The target is a protein containing the gp18 domain, the baseplate plug of cyanophage Pam3. The binder, a nanobody, is modelled against a patch of its beta strands and nearby loops, where hydrophobic side chains mix with charged and polar ones.

Target sequence: MQEIPLNNGASNSHQTFTVKLGDNVLDFALDYISYTDKPAWTMTVSQDGINYITGAMLVPNAEVSKAYRAGLGRFFFVGDEVTIDNLGVDNHLLWVPE

Starting nanobody: DVQLVESGGGLVQAGGSLRLSCAASGFIFRVLSEYWGRQAPGKGREWVSDISGSDGSTYYASSVKGRFTISRDNAKNTLYLQMNNLKPEDTALYYCVKILLDPDGDGVFVWGQGTQVTVSS

Predicted complex (target, then binder):
């Protein structure tokens, strides 16, 4: 299992980065949403312009986007409920191969 | 129907060692991953170490690498954490987690209740 480092804070409320997971190089986009009465971070995962996970909410102690799999492994989010400042500090995005 | 029970916590002086156990009981589906986490007083939950269900590969947080060793005894359905050279900052509630693949293909979390580790200076 591999942890994917995340950036927090208002300056990173939209962040993109690339990570090699197994044999795949994947593009990540995370977006903070504050227009509801509960803060949220969403995640989009893509490869070569094809989205495999689109805008999935990061909910603690759950698999990210259970409804769609493209053989890229599985993503899990663990720890505390998200805030603008605690992403990747009090919670962790994890990748499990297969 | 799966239950996890941690044991082996306690009070130990800095520099000491403890071995934590996580015994699993009940019907176990395919195991995707097993891990140890901890929560210090007033802190968020920290990922400590994991072992892959697929190939048995082990991973460690940088704060414990070289001091802690995760292992598994499949015959006993027991996950271990050997903790050496303990420091006061290792004081926390330690808990084990299994991520299982249920028959519908969903990842399911199973949690233990945790075992307290207190390291005195």
């Amino acid at each position: 299992m591999q942890e994917i480092p995340l950036n927090n804070g208002a300056s990173n409320s939209h962040q993109t980065f690339t990570v090699k997971l197994g044999d795949n190089v994947l593009d990540f986009a995370l977006d903070y949403i504050s227009y509801t009465d509960k803060p949220a971070w969403t995640m989009t995962v893509s490869q070569d312009g094809i989205n495999y996970i689109t805008g999935a909410m990061l909910v603690p102690n759950a698999e990210v986007s259970k409804a769609y799999r493209a053989g890229l492994g599985r993503f899990f989010f663990v720890g505390d409920e998200v805030t603008i400042d605690n992403l990747g500090v009090d919670n962790h995005l994890l990748w499990v191969p297969e | 129907d799966v239950q996890l029970v941690e044991s082996g916590g306690g009070l130990v002086q800095a520099g000491g060692s403890l071995r934590l156990s996580c015994a699993a009981s009940g019907f176990i589906f395919r195991v995707l991953s097993e891990y140890w986490g901890r929560q210090a007083p007033g802190k968020g939950r920290e990922w400590v170490s994991d072992i892959s269900g697929s190939d048995g590969s082990t991973y460690y947080a940088s704060s414990v690498k070289g001091r802690f060793t995760i292992s598994r005894d499949n015959a006993k359905n027991t996950l271990y954490l050997q903790m050496n050279n303990l420091k006061p900052e290792d004081t926390a509630l330690y808990y084990c987690v299994k991520i299982l693949l249920d028959p519908d293909g969903d990842g399911v979390f199973v949690w233990g209740q945790g075992t307290q580790v207190t390291v005195s200076s």

All structures and binding effects described here are computed estimates, and confirming them would take experiments. Residues are numbered sequentially along each chain, not by an antibody scheme. Each trial makes one swap in the baseline, the best nanobody so far.

The first trial is L101E in CDR3, where Leu101 only grazes the target's Arg74. The variant is expected to be a stronger binder and becomes the baseline. Glu101 forms a salt bridge with Arg74, and giving that positive charge a partner probably explains the gain.

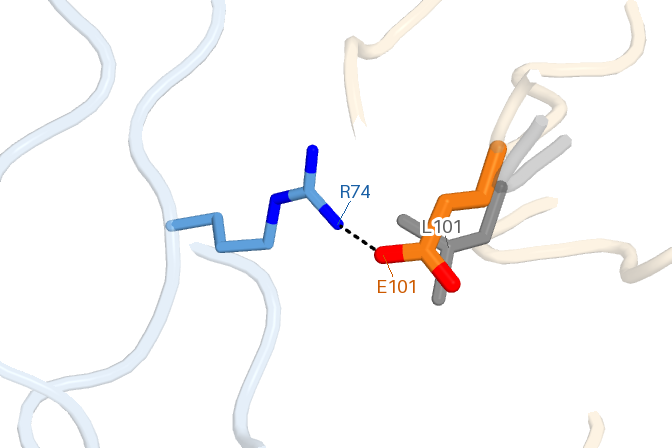
L101E beside target Arg74, with the old side chain in gray, the new one in orange and target residues in blue. Each close-up shows one of several predicted models, with close polar atoms joined by dashes; the text goes by what most predictions agree on, which may be fewer bonds.

G107Q replaces a CDR3 glycine whose backbone hydrogen-bonds to the target's Glu63. The swap is predicted to be severely damaging and is dropped. The nanobody can no longer be placed reliably on the target. Glycine fits tight spaces and adopts unusual backbone angles, and this loop may need either property.

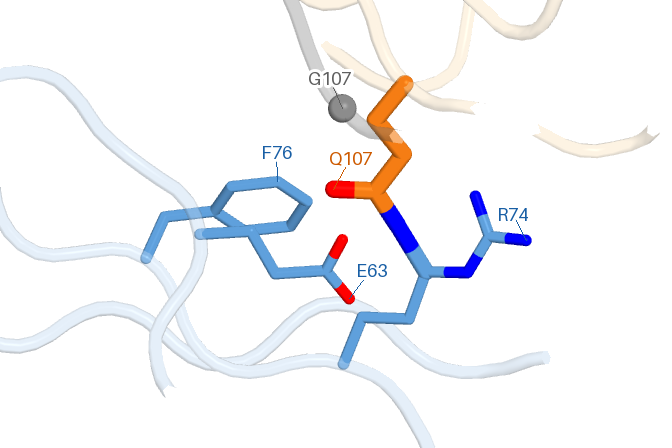
G107Q with target Glu63, Arg74 and Phe76.

In CDR1, L32Y changes a leucine in light contact with the target's Arg74, Phe76 and Val96. A much weaker binder is expected, so Leu32 stays. No dependable binding arrangement emerges, perhaps because the larger, rigid ring is hard to accommodate.

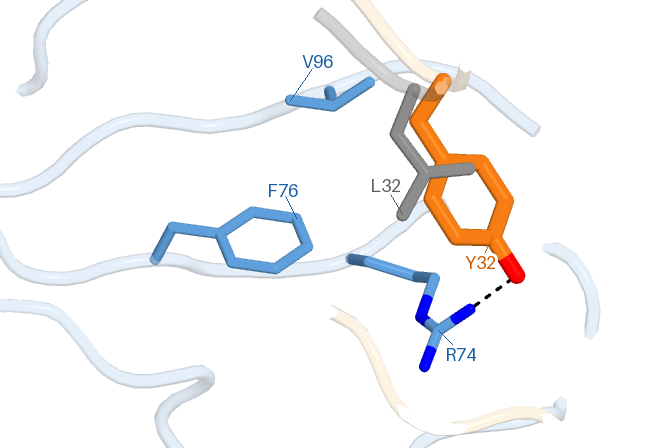
L32Y with target Arg74, Phe76 and Val96.

Y59L alters CDR2, where Tyr59 rests against the target's Met1. This swap is predicted to be advantageous and joins the baseline. Leu59 contacts target Met1, Gln2 and Glu3. Elsewhere, binder Leu32 settles onto target Phe76, and binder Tyr35 and Trp47 onto target Val78, although Tyr35 leaves Met1. The smaller side chain may let the two surfaces fit more closely.

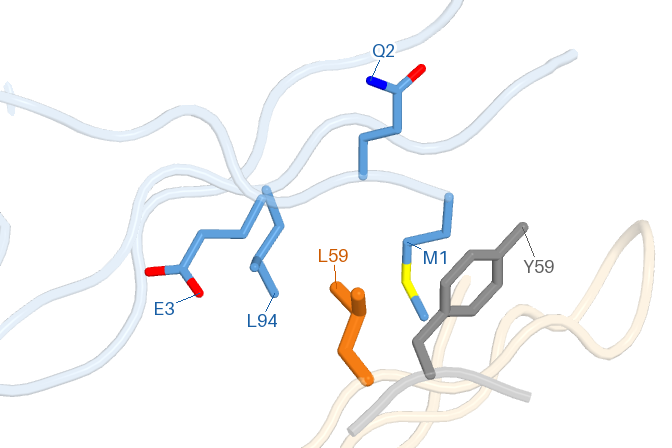
Y59L with target Met1, Gln2, Glu3 and Leu94.

Nearby, S57R replaces a serine that hydrogen-bonds to the backbone of target Met1. The result is expected to be a weaker binder and is set aside. Arg57 only brushes Met1, while binder Trp47 and Leu59 lose their contacts with target Val78 and Glu3, respectively. Arginine is probably too long to reproduce serine's short-range bond.

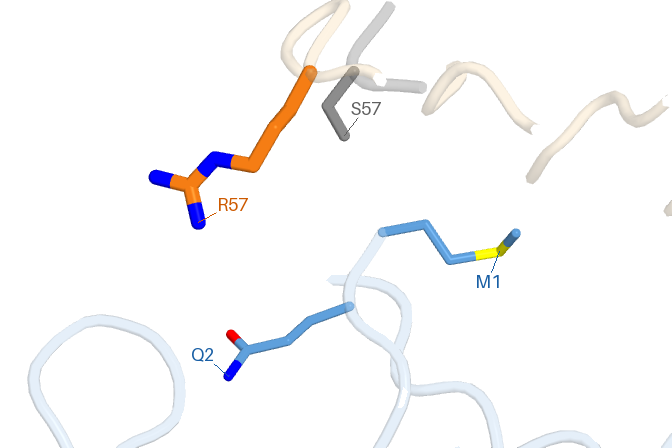
S57R with target Met1 and Gln2.

F109T removes a CDR3 ring that lies against the target's Asn61, Ala62, Phe76 and Val78. It is predicted to be tolerated, with no clear gain, so the baseline stands. Thr109 still contacts Asn61 and Val78 and adds a hydrogen bond to the Asn61 backbone. The nanobody shifts, and its Arg45 forms a salt bridge with target Asp80. These polar bonds may offset the lost packing.

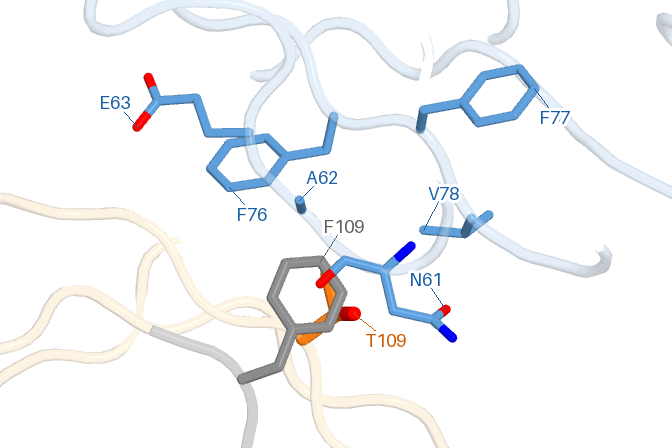
F109T with target Asn61, Ala62, Phe76 and Val78.

S57P exchanges Ser57, with its hydrogen bond to the target's Met1 backbone, for proline. This is predicted to be damaging, and serine remains. Pro57 makes no lasting contact with the target. Binder Ser52 takes up a bond to the same backbone, but apparently cannot make up for the missing hydroxyl or the stiffer loop.

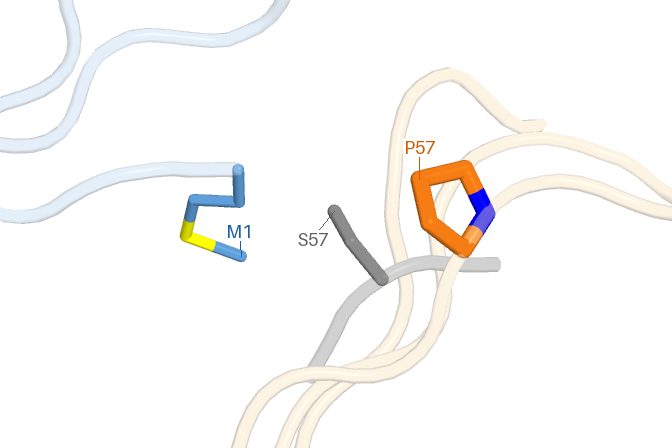
S57P with target Met1.

Next door, T58V changes a threonine that just reaches target Met1. The variant is expected to be a weaker binder and is not kept. Val58 has no stable target contact, and so small a difference in contacts does not explain the result.

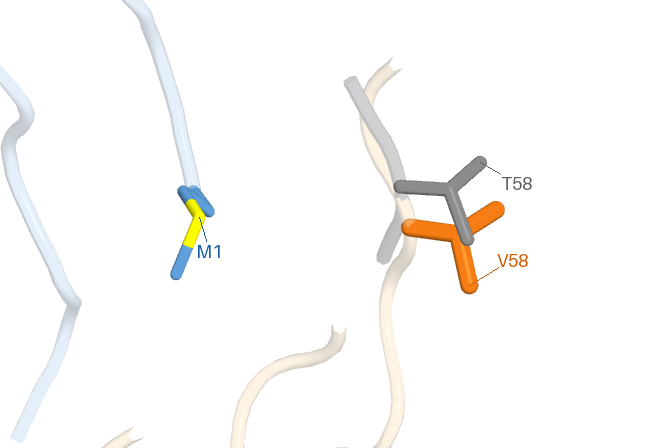
T58V with target Met1.

G107E puts an acidic side chain on Gly107, whose backbone bonds to target Glu63. The swap is predicted to be highly damaging, so glycine stays. The complex cannot be modelled with confidence. Repulsion from Glu63 could contribute, but neutral glutamine also fares badly, which points to the loss of glycine itself.

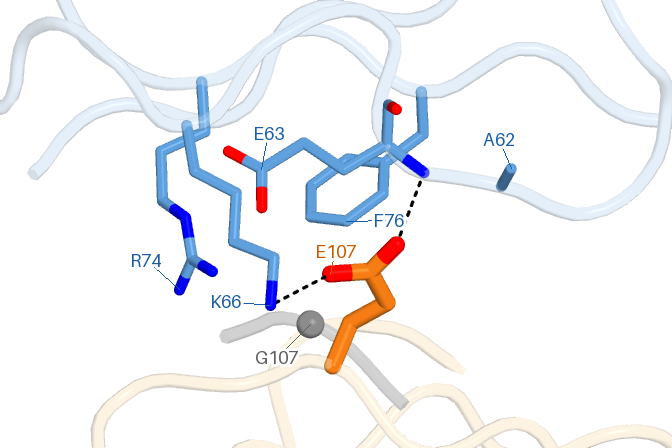
G107E with target Glu63, Lys66, Arg74 and Phe76.

F109H substitutes histidine for the ring that meets target Asn61, Ala62, Phe76 and Val78. A far weaker binder is expected, and the baseline is unchanged. No convincing bound position is found. Since threonine is tolerated, polarity alone is an unlikely cause, and the trouble may be polar atoms held in a bulky ring.

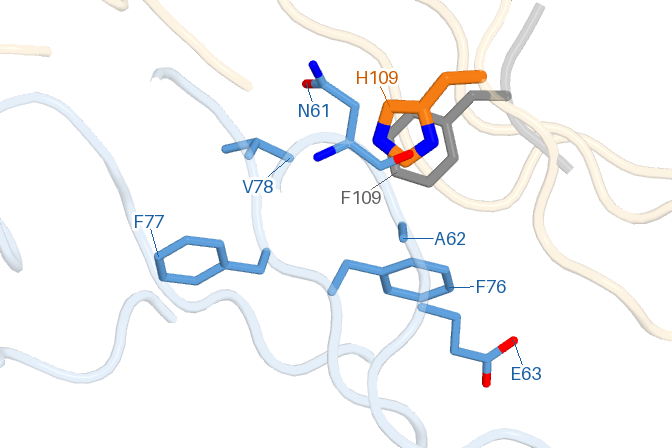
F109H with target Asn61, Ala62, Phe76 and Val78.

V108F enlarges a CDR3 valine that has no consistent contact with the target. It is predicted to be advantageous and is carried forward. Phe108 only skims target Phe76, but the nanobody repositions. Its Ser33, Tyr35 and Trp111 gain contacts with target Val96, Met1 and Val78, respectively, while Tyr35 and Trp47 give up others. The benefit is probably indirect.

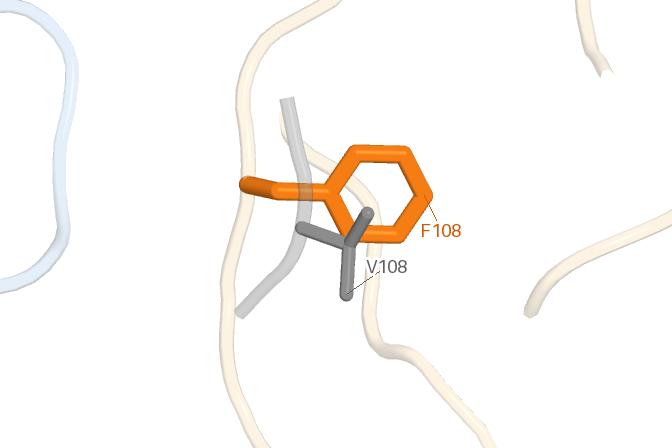
V108F, with no target residue near enough to be drawn.

F109A trims Phe109, which now touches target Leu94 as well as Asn61, Ala62, Phe76 and Val78. The variant is expected to be a stronger binder and becomes the baseline. Ala109 stays against Asn61 and Val78 and forms a backbone-to-backbone hydrogen bond with Asn61. Binder Arg45 gains a salt bridge to target Asp80 and a hydrogen bond to the Asp90 backbone. As with threonine, a small side chain seems to allow a closer approach.

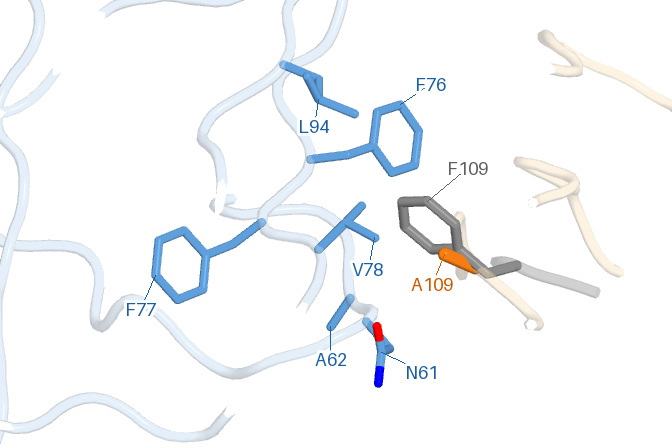
F109A with target Asn61, Phe76, Val78 and Leu94.

D106N neutralizes a CDR3 aspartate that lies against target Lys66 in a salt bridge. The change is predicted to be tolerated, but without a gain it is not adopted. Asn106 has only glancing contacts with target Glu63 and Arg74. The bridge therefore seems to add little, as is common for charge pairs exposed to water.

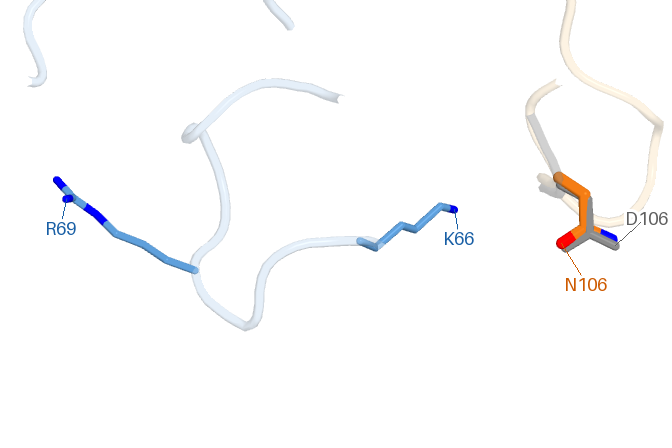
D106N with target Lys66 and Arg69.

L32Y is tried again, this time on a baseline where Leu32 sits against target Phe76. It is predicted to be strongly damaging, and leucine is retained. Tyr32 contacts Phe76 and hydrogen-bonds to target Arg74, but binder Asp104 and Gly107 lose their backbone bonds to target Lys66 and Glu63. The ring appears to make its own contacts at the expense of CDR3.

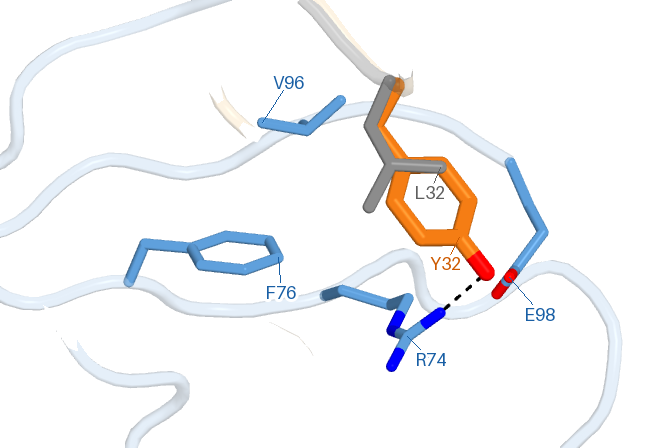
L32Y with target Arg74, Phe76, Val96 and Glu98.

D50A shortens a CDR2 aspartate that leans on target Met1. A weaker binder is expected, so Asp50 stays. Ala50 still touches Met1, but binder Arg45 trades its bond to target Asp90 for one to Val89, and binder Asp104 loses its bond to target Lys66. The cost may lie in these rearrangements.

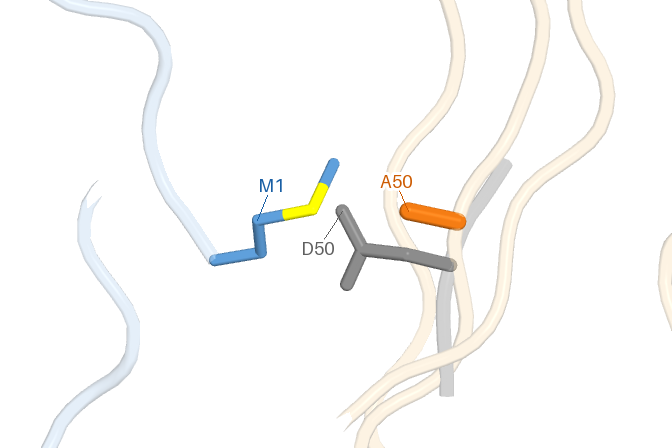
D50A with target Met1.

A109Y places a ring where Ala109 contacts target Val78 and pairs with the Asn61 backbone. The variant is expected to be a much weaker binder and is discarded. It has no trustworthy placement on the target. Like histidine, tyrosine combines bulk with polarity, which probably suits this partly hydrophobic spot poorly.

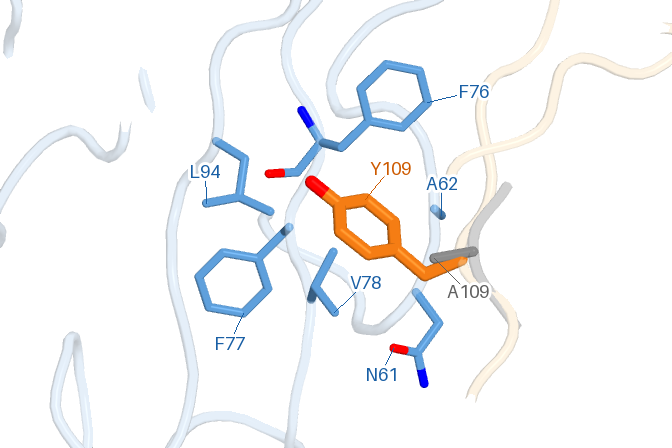
A109Y laid onto the earlier design's pose, with target Asn61, Phe76, Val78 and Leu94.

Y35G strips the side chain from a CDR1 tyrosine that contacts target Met1 and Leu94. The swap is predicted to be damaging and is left out. Gly35 makes no persistent contact. Binder Trp47 picks up both target residues, but binder Arg45 loses its links to target Asp80 and Asp90. The tyrosine may help orient the nanobody as well as cover hydrophobic surface.

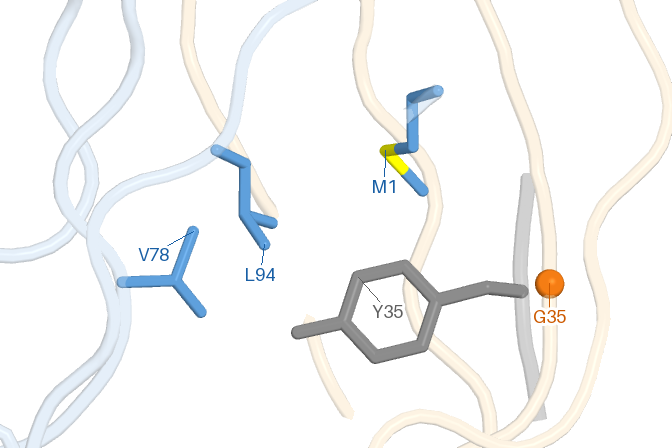
Y35G with target Met1, Val78 and Leu94.

F108L replaces a ring in loose contact with target Asn61, Ala62 and Phe76. Predicted binding is essentially unchanged, and Phe108 is kept. Leu108 makes the same faint contacts, and binder Leu32 gains one with target Arg74. A hydrophobic side chain larger than valine seems sufficient, aromatic or not.

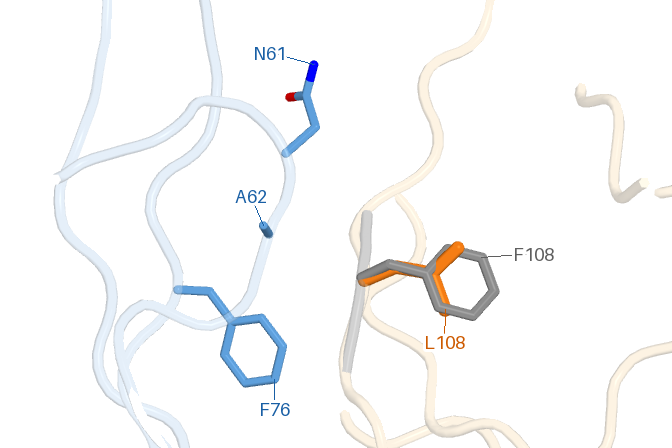
F108L with target Asn61, Ala62 and Phe76.

The best design overall carries Y59L, L101E, V108F and F109A. It is expected to be a much stronger binder than the start, although its interface is predicted with only moderate confidence.

Final nanobody: DVQLVESGGGLVQAGGSLRLSCAASGFIFRVLSEYWGRQAPGKGREWVSDISGSDGSTLYASSVKGRFTISRDNAKNTLYLQMNNLKPEDTALYYCVKILEDPDGDGFAVWGQGTQVTVSS

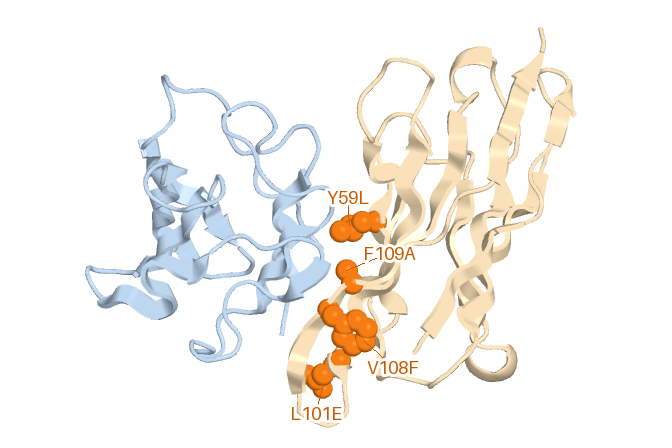
The final complex, with the target in pale blue, the binder in pale orange and side chains that differ from the start as orange spheres.

Against this target, the predictions favor an interface carried largely by CDR3. They prefer glutamate at binder position 101 to pair with target Arg74, glycine at 107 to bond with target Glu63, a sizeable hydrophobic residue at 108, and alanine at 109 against target Asn61 and Val78. The charge at 106 appears optional. Around the target's N-terminus, they favor binder Tyr35, Asp50, Ser57, Thr58 and Leu59, though the last three show no firm contact in the final model. Binder Leu32 suits target Phe76. The swaps to avoid, by these predictions, are tyrosine at 32, glutamine or glutamate at 107, and polar rings at 109, along with less costly losses such as the ring at 35 or the hydroxyl at 57.